# Fitting an antibody Fv to a FlgD Ig-like domain

This site posed a problem of mixed chemistry: a binder had to cover aromatic and proline rings while satisfying neighbouring acidic side chains and exposed loop backbone. The target was a FlgD Ig-like domain-containing protein from unclassified Spirochaetota, possibly just one domain of it. No design was made or tested; all structures and binding effects were computed.

Target sequence: MKFRNKIILVLMLTLSQPLYALDMKSIVAYPVPFNPEKTKLIVDNPAASFGAHKVLLSIFDVNGDMVLKKTLSAFPVYWNGRNGGGRLVKPGLYIIKIEIDDDNGDYGKKIIRILVDY

Starting Fv: VH: EVQLVESGGVLVKPGGSLKLSCAASGFTFGMYHMSWVRQTPEKRLEWVATIFLRGNRTYYTDDVKGRFTVSRDNARNNLFLQMSHLRSEDTGIYYCSRGLGSDGKDFWGRGTTLTVSS VL: DIQMTQSPTSLSVSVGETVTITCRISENVYLSFAWYQQKEGKSPQLLVYAIDDLADGVPSRFSGSGSGTQYSLKINSLQSEDFGNYYCQHSIKSGITFGGGTKVEIK

In silico complex, binder last:
């Protein structure tokens, strides 16, 4: 006679997901084309411009080389067109990566291409 | 050094109108979103309005929609709150706030007191 | 509708005690969470942002924590200069909400 005892369902504890996720689709960068001799580049998230966020700004050239990496406390964040050594970058295409890593386990990423022109 | 100086709070009768001003100095005003926050006589803090750095987006708490208008003059470093159809519930101290910026710093003015009473 | 409740409304505590102030939200939602202190006669000042990051100049006896529906501010070994009002603050979408406040009295 085989024992047909009910399987004890192992309760898998999963972390609850928030009902509303941070909107990364609204992230914008302007002005484009960006002229660092006239202004700073503004990177903003209208859906997250309220309150503090741990914002990781990473900027790369087209070869994939790091131009700048900074941790910032809120949107908007700014770039003056200079690399980590303080030197003005050359005109060209740059890749802006924005990451948000709030300590409650939420993470978001957005990649934006911008043209530096001066 | 950052300074935010509110002015224009007075005693006003219900149904009246009033414009508050905030003079900003010590930072690049046009690069930051700005807010009005009020504190009731019961010491509750209530966000009132936010205006984005270029003045192209405005946000209001539900209570004040249709009655209050936030605006800014970036050339003169001023933030404004135009209020109409004032109610006794609008009584409080009105703070001008830069809030937390990407620099990790938070700035509030000393406030201006509005009393709405017969 | 997302509701937020701050507790307790008031505390009467002695210097050296540990204090915990709690904010609950009615649903598990993404939030930017901060804590403000307001001393008598002054405007509010940021204490903690992004749940657990201390603002510049804030002593290490303050700490923030939380996730999901519950967030807390802890004051270890409370000092006499810590009396005042404390407010949680969150933002979701395009709005800002403050908690009802907690008055901390030194006794």
């Amino acid at each position: 006679m085989k024992f047909r005892n009910k399987i004890i369902l192992v309760l898998m504890l999963t972390l609850s997901q928030p009902l509303y996720a941070l909107d990364m689709k609204s992230i914008v960068a302007y002005p484009v084309p960006f002229n660092p001799e006239k202004t700073k580049l503004i990177v903003d998230n209208p859906a997250a411009s309220f309150g503090a966020h741990k914002v990781l700004l990473s900027i790369f050239d087209v070869n994939g080389d790091m131009v700048l990496k900074k941790t910032l406390s809120a949107f908007p964040v700014y770039w003056n067109g200079r690399n980590g050594g303080g030197r003005l970058v050359k005109p060209g295409l740059y890749i802006i990566k924005i990451e948000i890593d709030d300590d409650n386990g939420d993470y978001g990423k957005k990649i934006i291409r911008i043209l530096v022109d001066y | 050094e950052v300074q935010l100086v509110e002015s224009g709070g007075v005693l006003v009768k219900p149904g009246g109108s009033l414009k508050l001003s905030c003079a900003a100095s010590g930072f690049t005003f046009g690069m930051y979103h700005m807010s009005w926050v009020r504190q009731t006589p019961e010491k509750r803090l209530e966000w009132v309005a936010t205006i984005f750095l270029r003045g192209n987006r405005t946000y209001y708490t539900d209570d004040v929609k249709g009655r209050f208008t936030v605006s800014r003059d970036n050339a003169r470093n001023n933030l404004f709150l135009q209020m109409s159809h004032l109610r006794s519930e609008d009584t409080g101290i009105y703070y001008c706030s830069r809030g937390l910026g990407s620099d990790g710093k938070d700035f509030w003015g000393r406030g201006t007191t509005l009393t709405v009473s017969s | 509708d997302i509701q937020m409740t701050q507790s307790p409304t008031s505390l009467s505590v002695s210097v050296g005690e540990t204090v915990t102030i709690t904010c609950r939200i009615s649903e598990n939602v993404y939030l930017s969470f901060a804590w403000y202190q307001q001393k008598e006669g002054k405007s509010p000042q940021l204490l903690v942002y992004a749940i657990d990051d201390l603002a510049d100049g804030v002593p290490s006896r303050f700490s923030g924590s939380g996730s999901g529906t519950q967030y807390s501010l802890k004051i270890n070994s409370l000092q006499s200069e810590d009396f005042g009002n404390y407010y949680c603050q969150h933002s979701i979408k395009s709005g800002i909400t403050f908690g009802g406040g907690t008055k901390v009295e030194i006794k």

Numbering is sequential along each chain. Binder residues are marked VH or VL, and unmarked residues belong to the target. Each candidate was built on the template, the best design up to that point.

In the starting model, target F50 was surrounded by VH W47, VH T50, VH Y59, VL S91 and VL I96. CDR-H1 and CDR-H2 reached the strand residues I42, D44 and Y78, while CDR-H3 lay along L72, S73 and V77.

## VH F52S and VL Y30H

Predicted binding was greatly diminished by this pair. VH F52 had rested against P46 and S49, whereas serine held no steady contact. VL Y30 had touched L22 and D102 and hydrogen-bonded to H53; histidine met D106 instead. New backbone hydrogen bonds from CDR-H3 to S73 apparently could not make up for these losses.

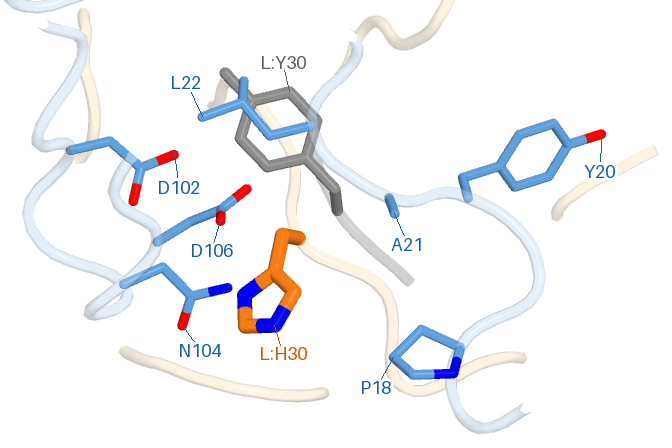
VL Y30H near target L22, D102 and D106, with the old side chain gray, the new one orange and target residues blue. The close-ups each come from a single predicted structure, whose polar contacts are dashed; the text counts only contacts that most of the models share.

## VH Y32H, VH R54K, VH G104P and VL S91R

This candidate was predicted to engage the target far less tightly than the template, and had no reliable docked position. VL S91 had hydrogen-bonded to the F50 backbone, where arginine may have been too bulky. VH R54 had contacted target Y30, while VH Y32 and VH G104 were marginal. No single cause could be isolated.

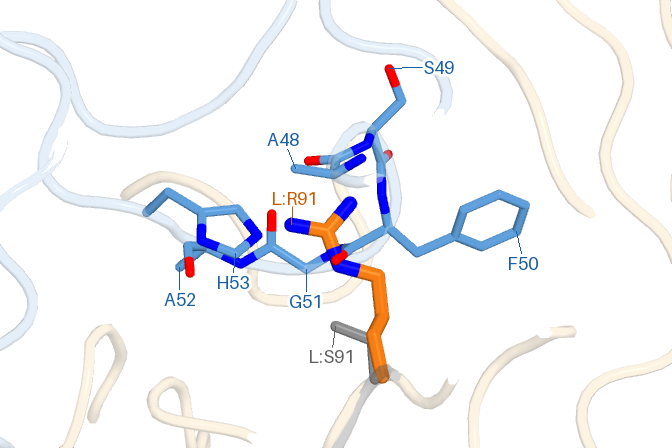
VL S91R near target S49, F50 and G51, overlaid on the template's pose.

## VH Y59R, VH S102T, VL Y30W and VL S32A

These substitutions marked a large predicted regression, with the binding mode unresolved. Arginine replaced a ring that had flanked F50, and alanine removed the VL S32 hydroxyl, the likely partner of the A52 backbone. Threonine added a branch beside L72 and V77, and tryptophan added bulk near H53. Any of these might have hurt.

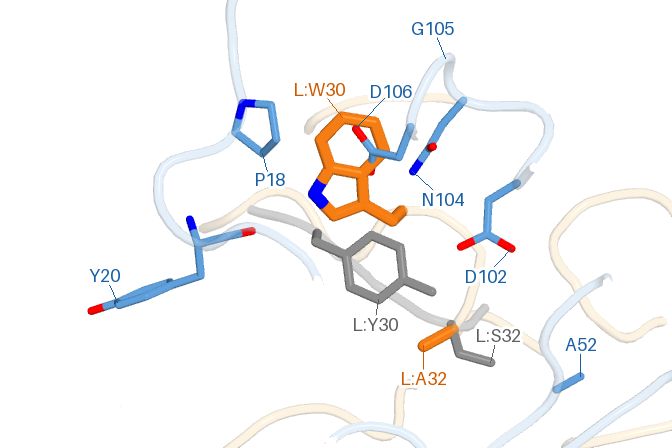
VL Y30W and VL S32A near target A52 and D102, superimposed on the template's pose.

## VH F52S and VL G95L

Modelled binding was sharply reduced. VH S52 only brushed F50, without the former ring's contacts to P46 and S49, and VL L95 found no lasting partner. VH W47 and VL S91 lost their packing against F50, although VH H33 gained some. This second setback with VH F52S suggested that serine left too much space unfilled.

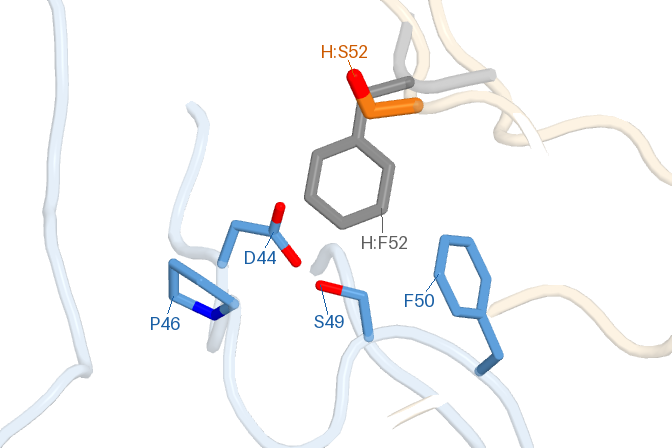
VH F52S beside target P46, S49 and F50.

## VH Y32Q, VH L100R, VH S102P and VL S32I

The Fv bearing these substitutions was expected to bind much more weakly, and could not be placed with confidence. Arginine put charge where VH L100 had met nonpolar A52. Proline lacks the amide hydrogen that VH S102 may have offered S73, and isoleucine could not reproduce the VL S32 hydrogen bond. All were plausible liabilities.

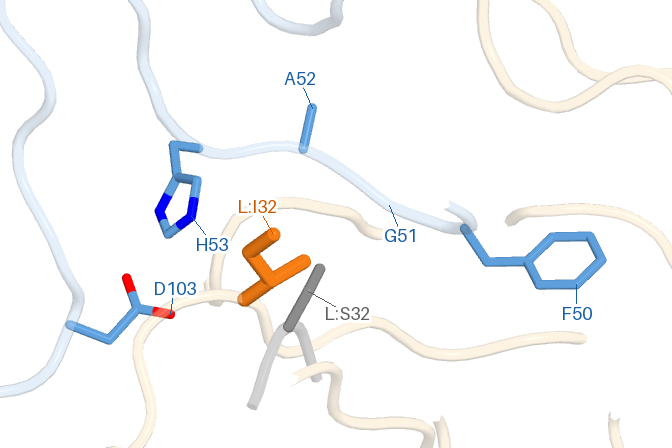
VL S32I beside target G51, A52 and H53.

## VH R57W and VH S102Y

This pair was a steep step down in predicted binding, leaving no trustworthy complex. VH R57 had lain against P46, and VH S102 had sat close enough to bond backbone to backbone with S73. A large ring at either position may have obstructed that approach.

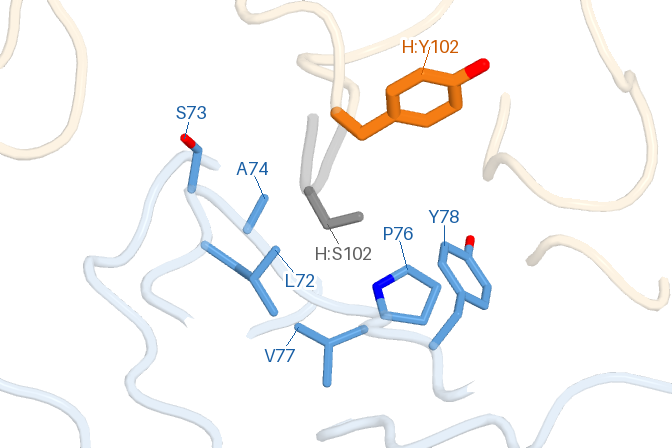
VH S102Y near target L72, S73 and V77, laid onto the template's pose.

## VH L100R and VH S102E

Computed binding was severely weakened, and the Fv's placement became uncertain. Both substitutions brought long, charged side chains to positions that had contacted A52, L72 and V77. Shielding charges from water against such nonpolar groups is costly, which may explain the result.

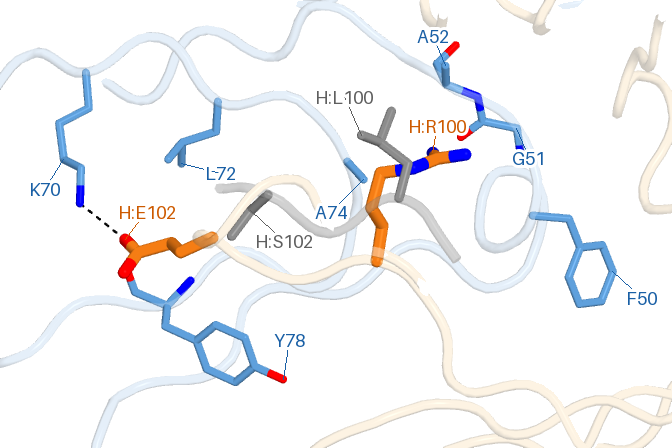
VH S102E and VH L100R near target A52, L72 and A74.

## VH L53V, VH R57Y, VH S102F and VL Y30V

This candidate was predicted to hold the target far less tightly, with no dependable orientation. The valines shortened side chains that had reached I42 and H53, and tyrosine replaced the arginine beside P46. Phenylalanine was chemically suited to L72 and V77, so any harm from it more likely came from size.

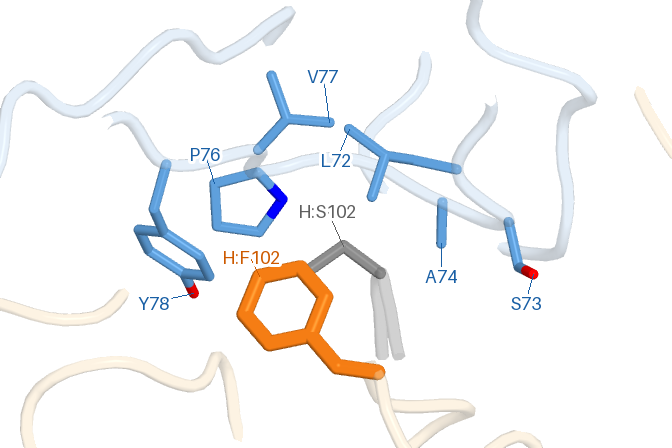
VH S102F near target L72 and V77, overlaid on the template's pose.

## VH F52L, VH R57Y, VL Y49S and VL I96V

The prediction was a regression, though milder than the earlier ones. VH L52 kept P46 but lost S49, and VH Y57 did not maintain the arginine's contact with P46. VL S49 only grazed A52, where tyrosine had covered both A52 and S73. VL V96 still met F50. Thinner packing probably outweighed a new hydrogen bond from VH Y59 to the P46 backbone.

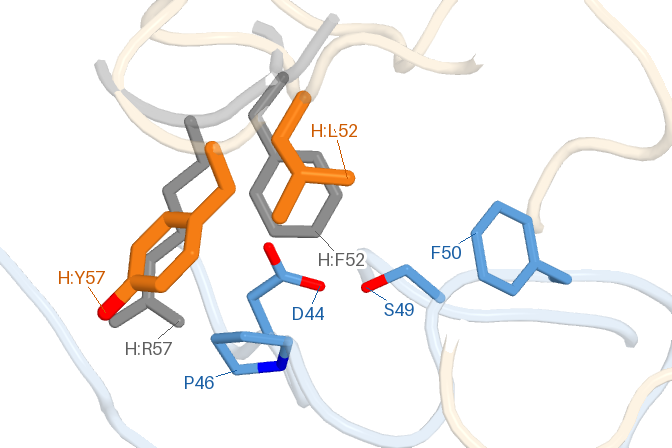
VH F52L and VH R57Y near target P46, S49 and F50.

## VH R57N, VH Y59N, VH G104V and VL Y30K

Predicted binding was heavily impaired, and no convincing arrangement emerged. The asparagines offered less surface where long side chains had met P46 and F50, while valine restricted a CDR-H3 glycine near S73. Lysine might have suited acidic D102, but any such benefit was hidden in this combination.

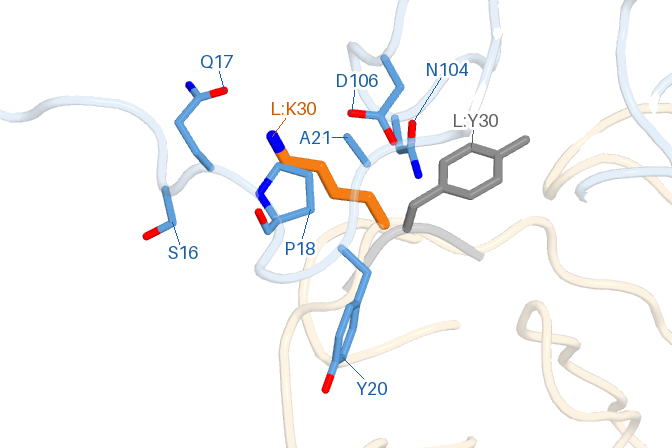
VL Y30K near target Y20, N104 and D106, superimposed on the template's pose.

## VH Y32N, VH L53N, VL V29R and VL G95L

With these substitutions, the Fv was modelled as binding much less tightly and lacked a credible pose. VH L53 had contacted I42, and VL V29 had contacted L19 and Y20, so polar replacements may have spoiled both hydrophobic patches. The other positions had only skimmed Y78 and F50.

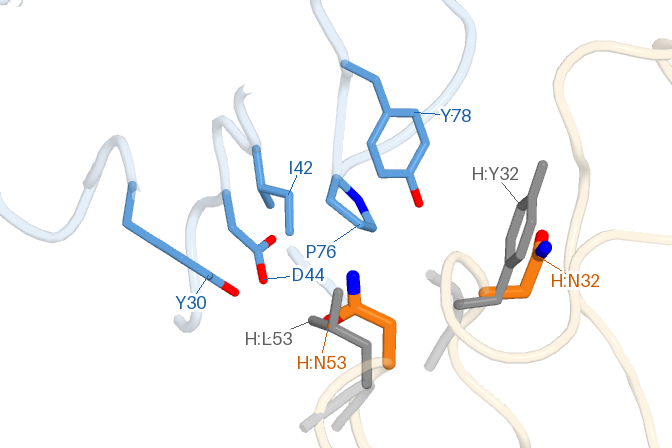
VH L53N and VH Y32N near target I42 and Y78, laid onto the template's pose.

## VL I92K and VL S94K

This pair improved on the template in predicted binding. VL S94 had scarcely reached F50; lysine lay against it and hydrogen-bonded to the backbone of P46 and A48. Lysine seems suited to this loop because its hydrocarbon stem can cover a ring while its amine reaches carbonyl oxygens. VL K92 stayed peripheral, trading a faint contact with Y20 for one with S49.

Elsewhere, VL L31 gained D102 and D103, and VL S32 bonded to the F50 backbone, while VH H33 lost its bond to S49. The contacts pointed to VL K94, although it was never tried alone. Both lysines entered the template.

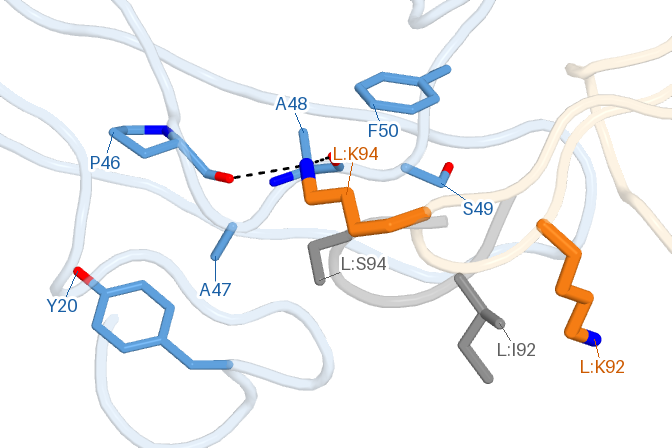
VL S94K and VL I92K beside target P46, A48, S49 and F50.

## VH H33L, VH T50I, VL K92F and VL G95L

Binding was predicted to fall far below that of the new template, with no well-defined complex. VH H33 had touched P76 and hydrogen-bonded to D44; leucine may have left that carboxylate without a partner. Isoleucine might also have crowded F50. Both VL positions had made only faint contacts.

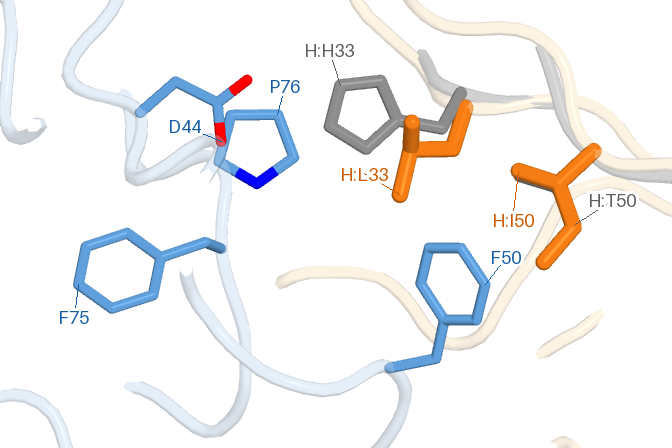
VH H33L and VH T50I near target D44, F50 and P76, overlaid on the template's pose.

## VH F52Y, VL Y30G, VL S91G and VL G95L

This candidate was predicted to engage the target more tightly than the template. VH Y52 preserved the ring contacts with P46 and F50. VL G91 gave up serine's packing against F50 but bonded to it backbone to backbone, while a similar bond from VL K93 disappeared. VL Y30, by then touching N104, became a glycine that just brushed D102, and VL L95 remained marginal.

The contacts did not clearly explain the gain, though the glycines may have eased the loops' fit. All four substitutions were carried forward, including VL G95L, previously seen only in weaker candidates.

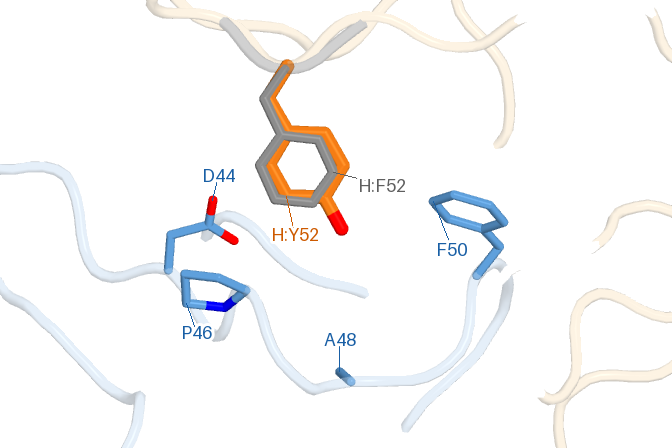
VH F52Y beside target D44, P46 and F50.

## VH M31I, VH R54Y, VL S32T and VL K94N

These substitutions brought a large predicted regression, and docking was inconclusive. Asparagine was probably too short to span the P46–F50 loop as VL K94 had. Branched isoleucine replaced flexible VH M31 against K40, I42 and Y78. The contacts of VH R54 with target Y30 and of VL S32 with the F50 backbone may also have suffered.

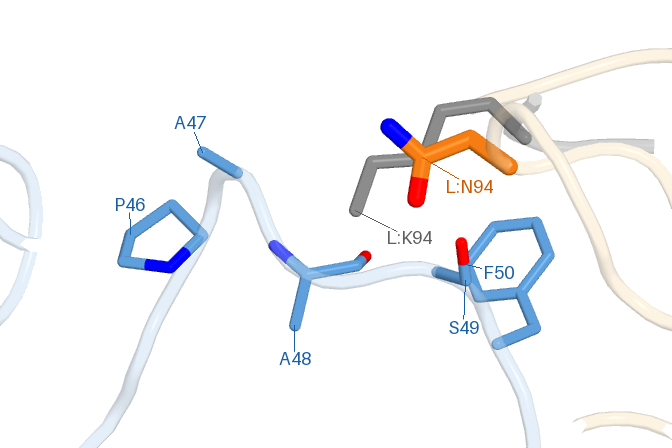
VL K94N near target P46, A48 and F50, superimposed on the template's pose.

## VL K94M and VL I96L

Computed binding was greatly diminished, with no firm placement of the Fv. Methionine kept much of lysine's length but lacked its amine, consistent with a role for the hydrogen bonds to P46 and A48. Leucine also reshaped the surface against F50, so the effects could not be separated.

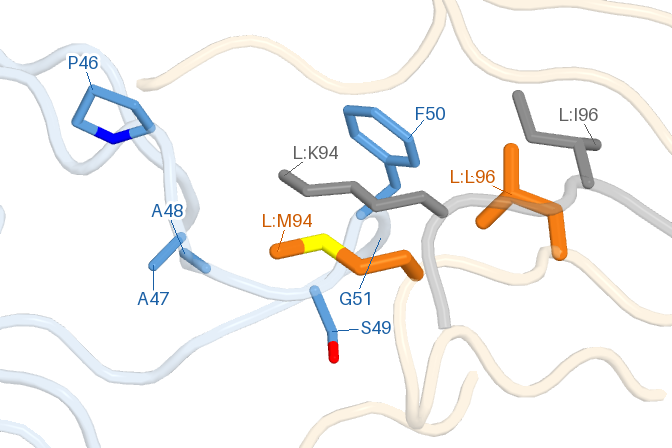
VL K94M and VL I96L beside target P46, A48 and F50.

## VH L100F and VH S102A

This Fv was expected to bind far less tightly than the template, and its position was again unresolved. Phenylalanine may have overfilled the space where VH L100 met A52 and A74. Alanine was unlikely to crowd L72 or V77, but removed a hydroxyl that might have supported the CDR-H3 conformation.

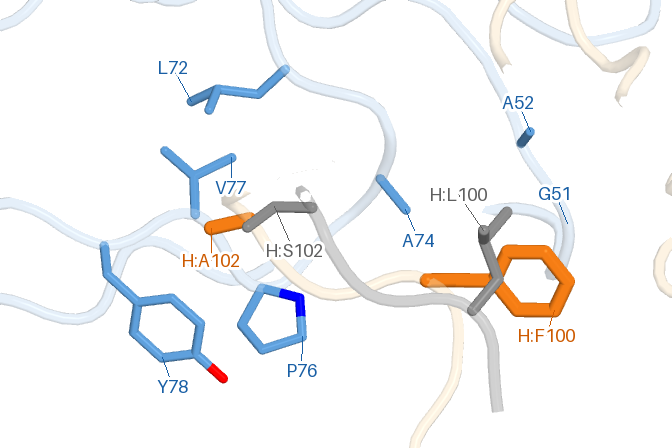
VH S102A and VH L100F near target A52, L72, A74 and V77.

## What this target wants from a binder

The best design carried VH F52Y with VL Y30G, VL S91G, VL I92K, VL S94K and VL G95L. It was predicted to bind better than the starting Fv, with moderate confidence in the modelled interface.

Final Fv: VH: EVQLVESGGVLVKPGGSLKLSCAASGFTFGMYHMSWVRQTPEKRLEWVATIYLRGNRTYYTDDVKGRFTVSRDNARNNLFLQMSHLRSEDTGIYYCSRGLGSDGKDFWGRGTTLTVSS VL: DIQMTQSPTSLSVSVGETVTITCRISENVGLSFAWYQQKEGKSPQLLVYAIDDLADGVPSRFSGSGSGTQYSLKINSLQSEDFGNYYCQHGKKKLITFGGGTKVEIK

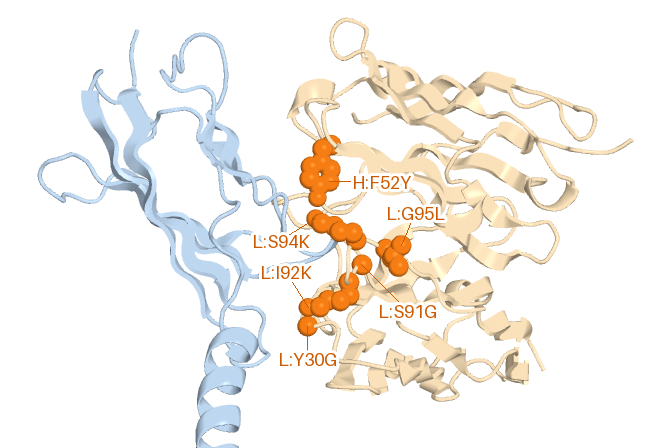
The whole final complex, with the target pale blue, the binder pale orange and side chains that differ from the start as orange spheres.

The predictions favored enclosing the P46–F50 loop while satisfying its backbone. That meant an aromatic ring at VH 52, with VH W47, VH T50, VH Y59 and VL I96 around F50. It also meant small residues at VL 32 and VL 91 for backbone hydrogen bonds, and a long donor, lysine, at VL 94.

Along the strands, they favored hydrophobic VH M31 and VH L53 against I42, and a hydrogen-bonding VH H33 facing D44. CDR-H3 fared best with VH L100 against A52 and A74, and VH S102 beside L72, S73 and V77. The tyrosine at VL 30 appeared dispensable once the lysines were present.

The predictions argued against shrinking VH 52, removing the VL K94 amine, or adding bulk or charge to CDR-H3. Every candidate that replaced VH S102 scored far worse, even with alanine. Because substitutions always came in groups, these preferences remain inferences about individual positions.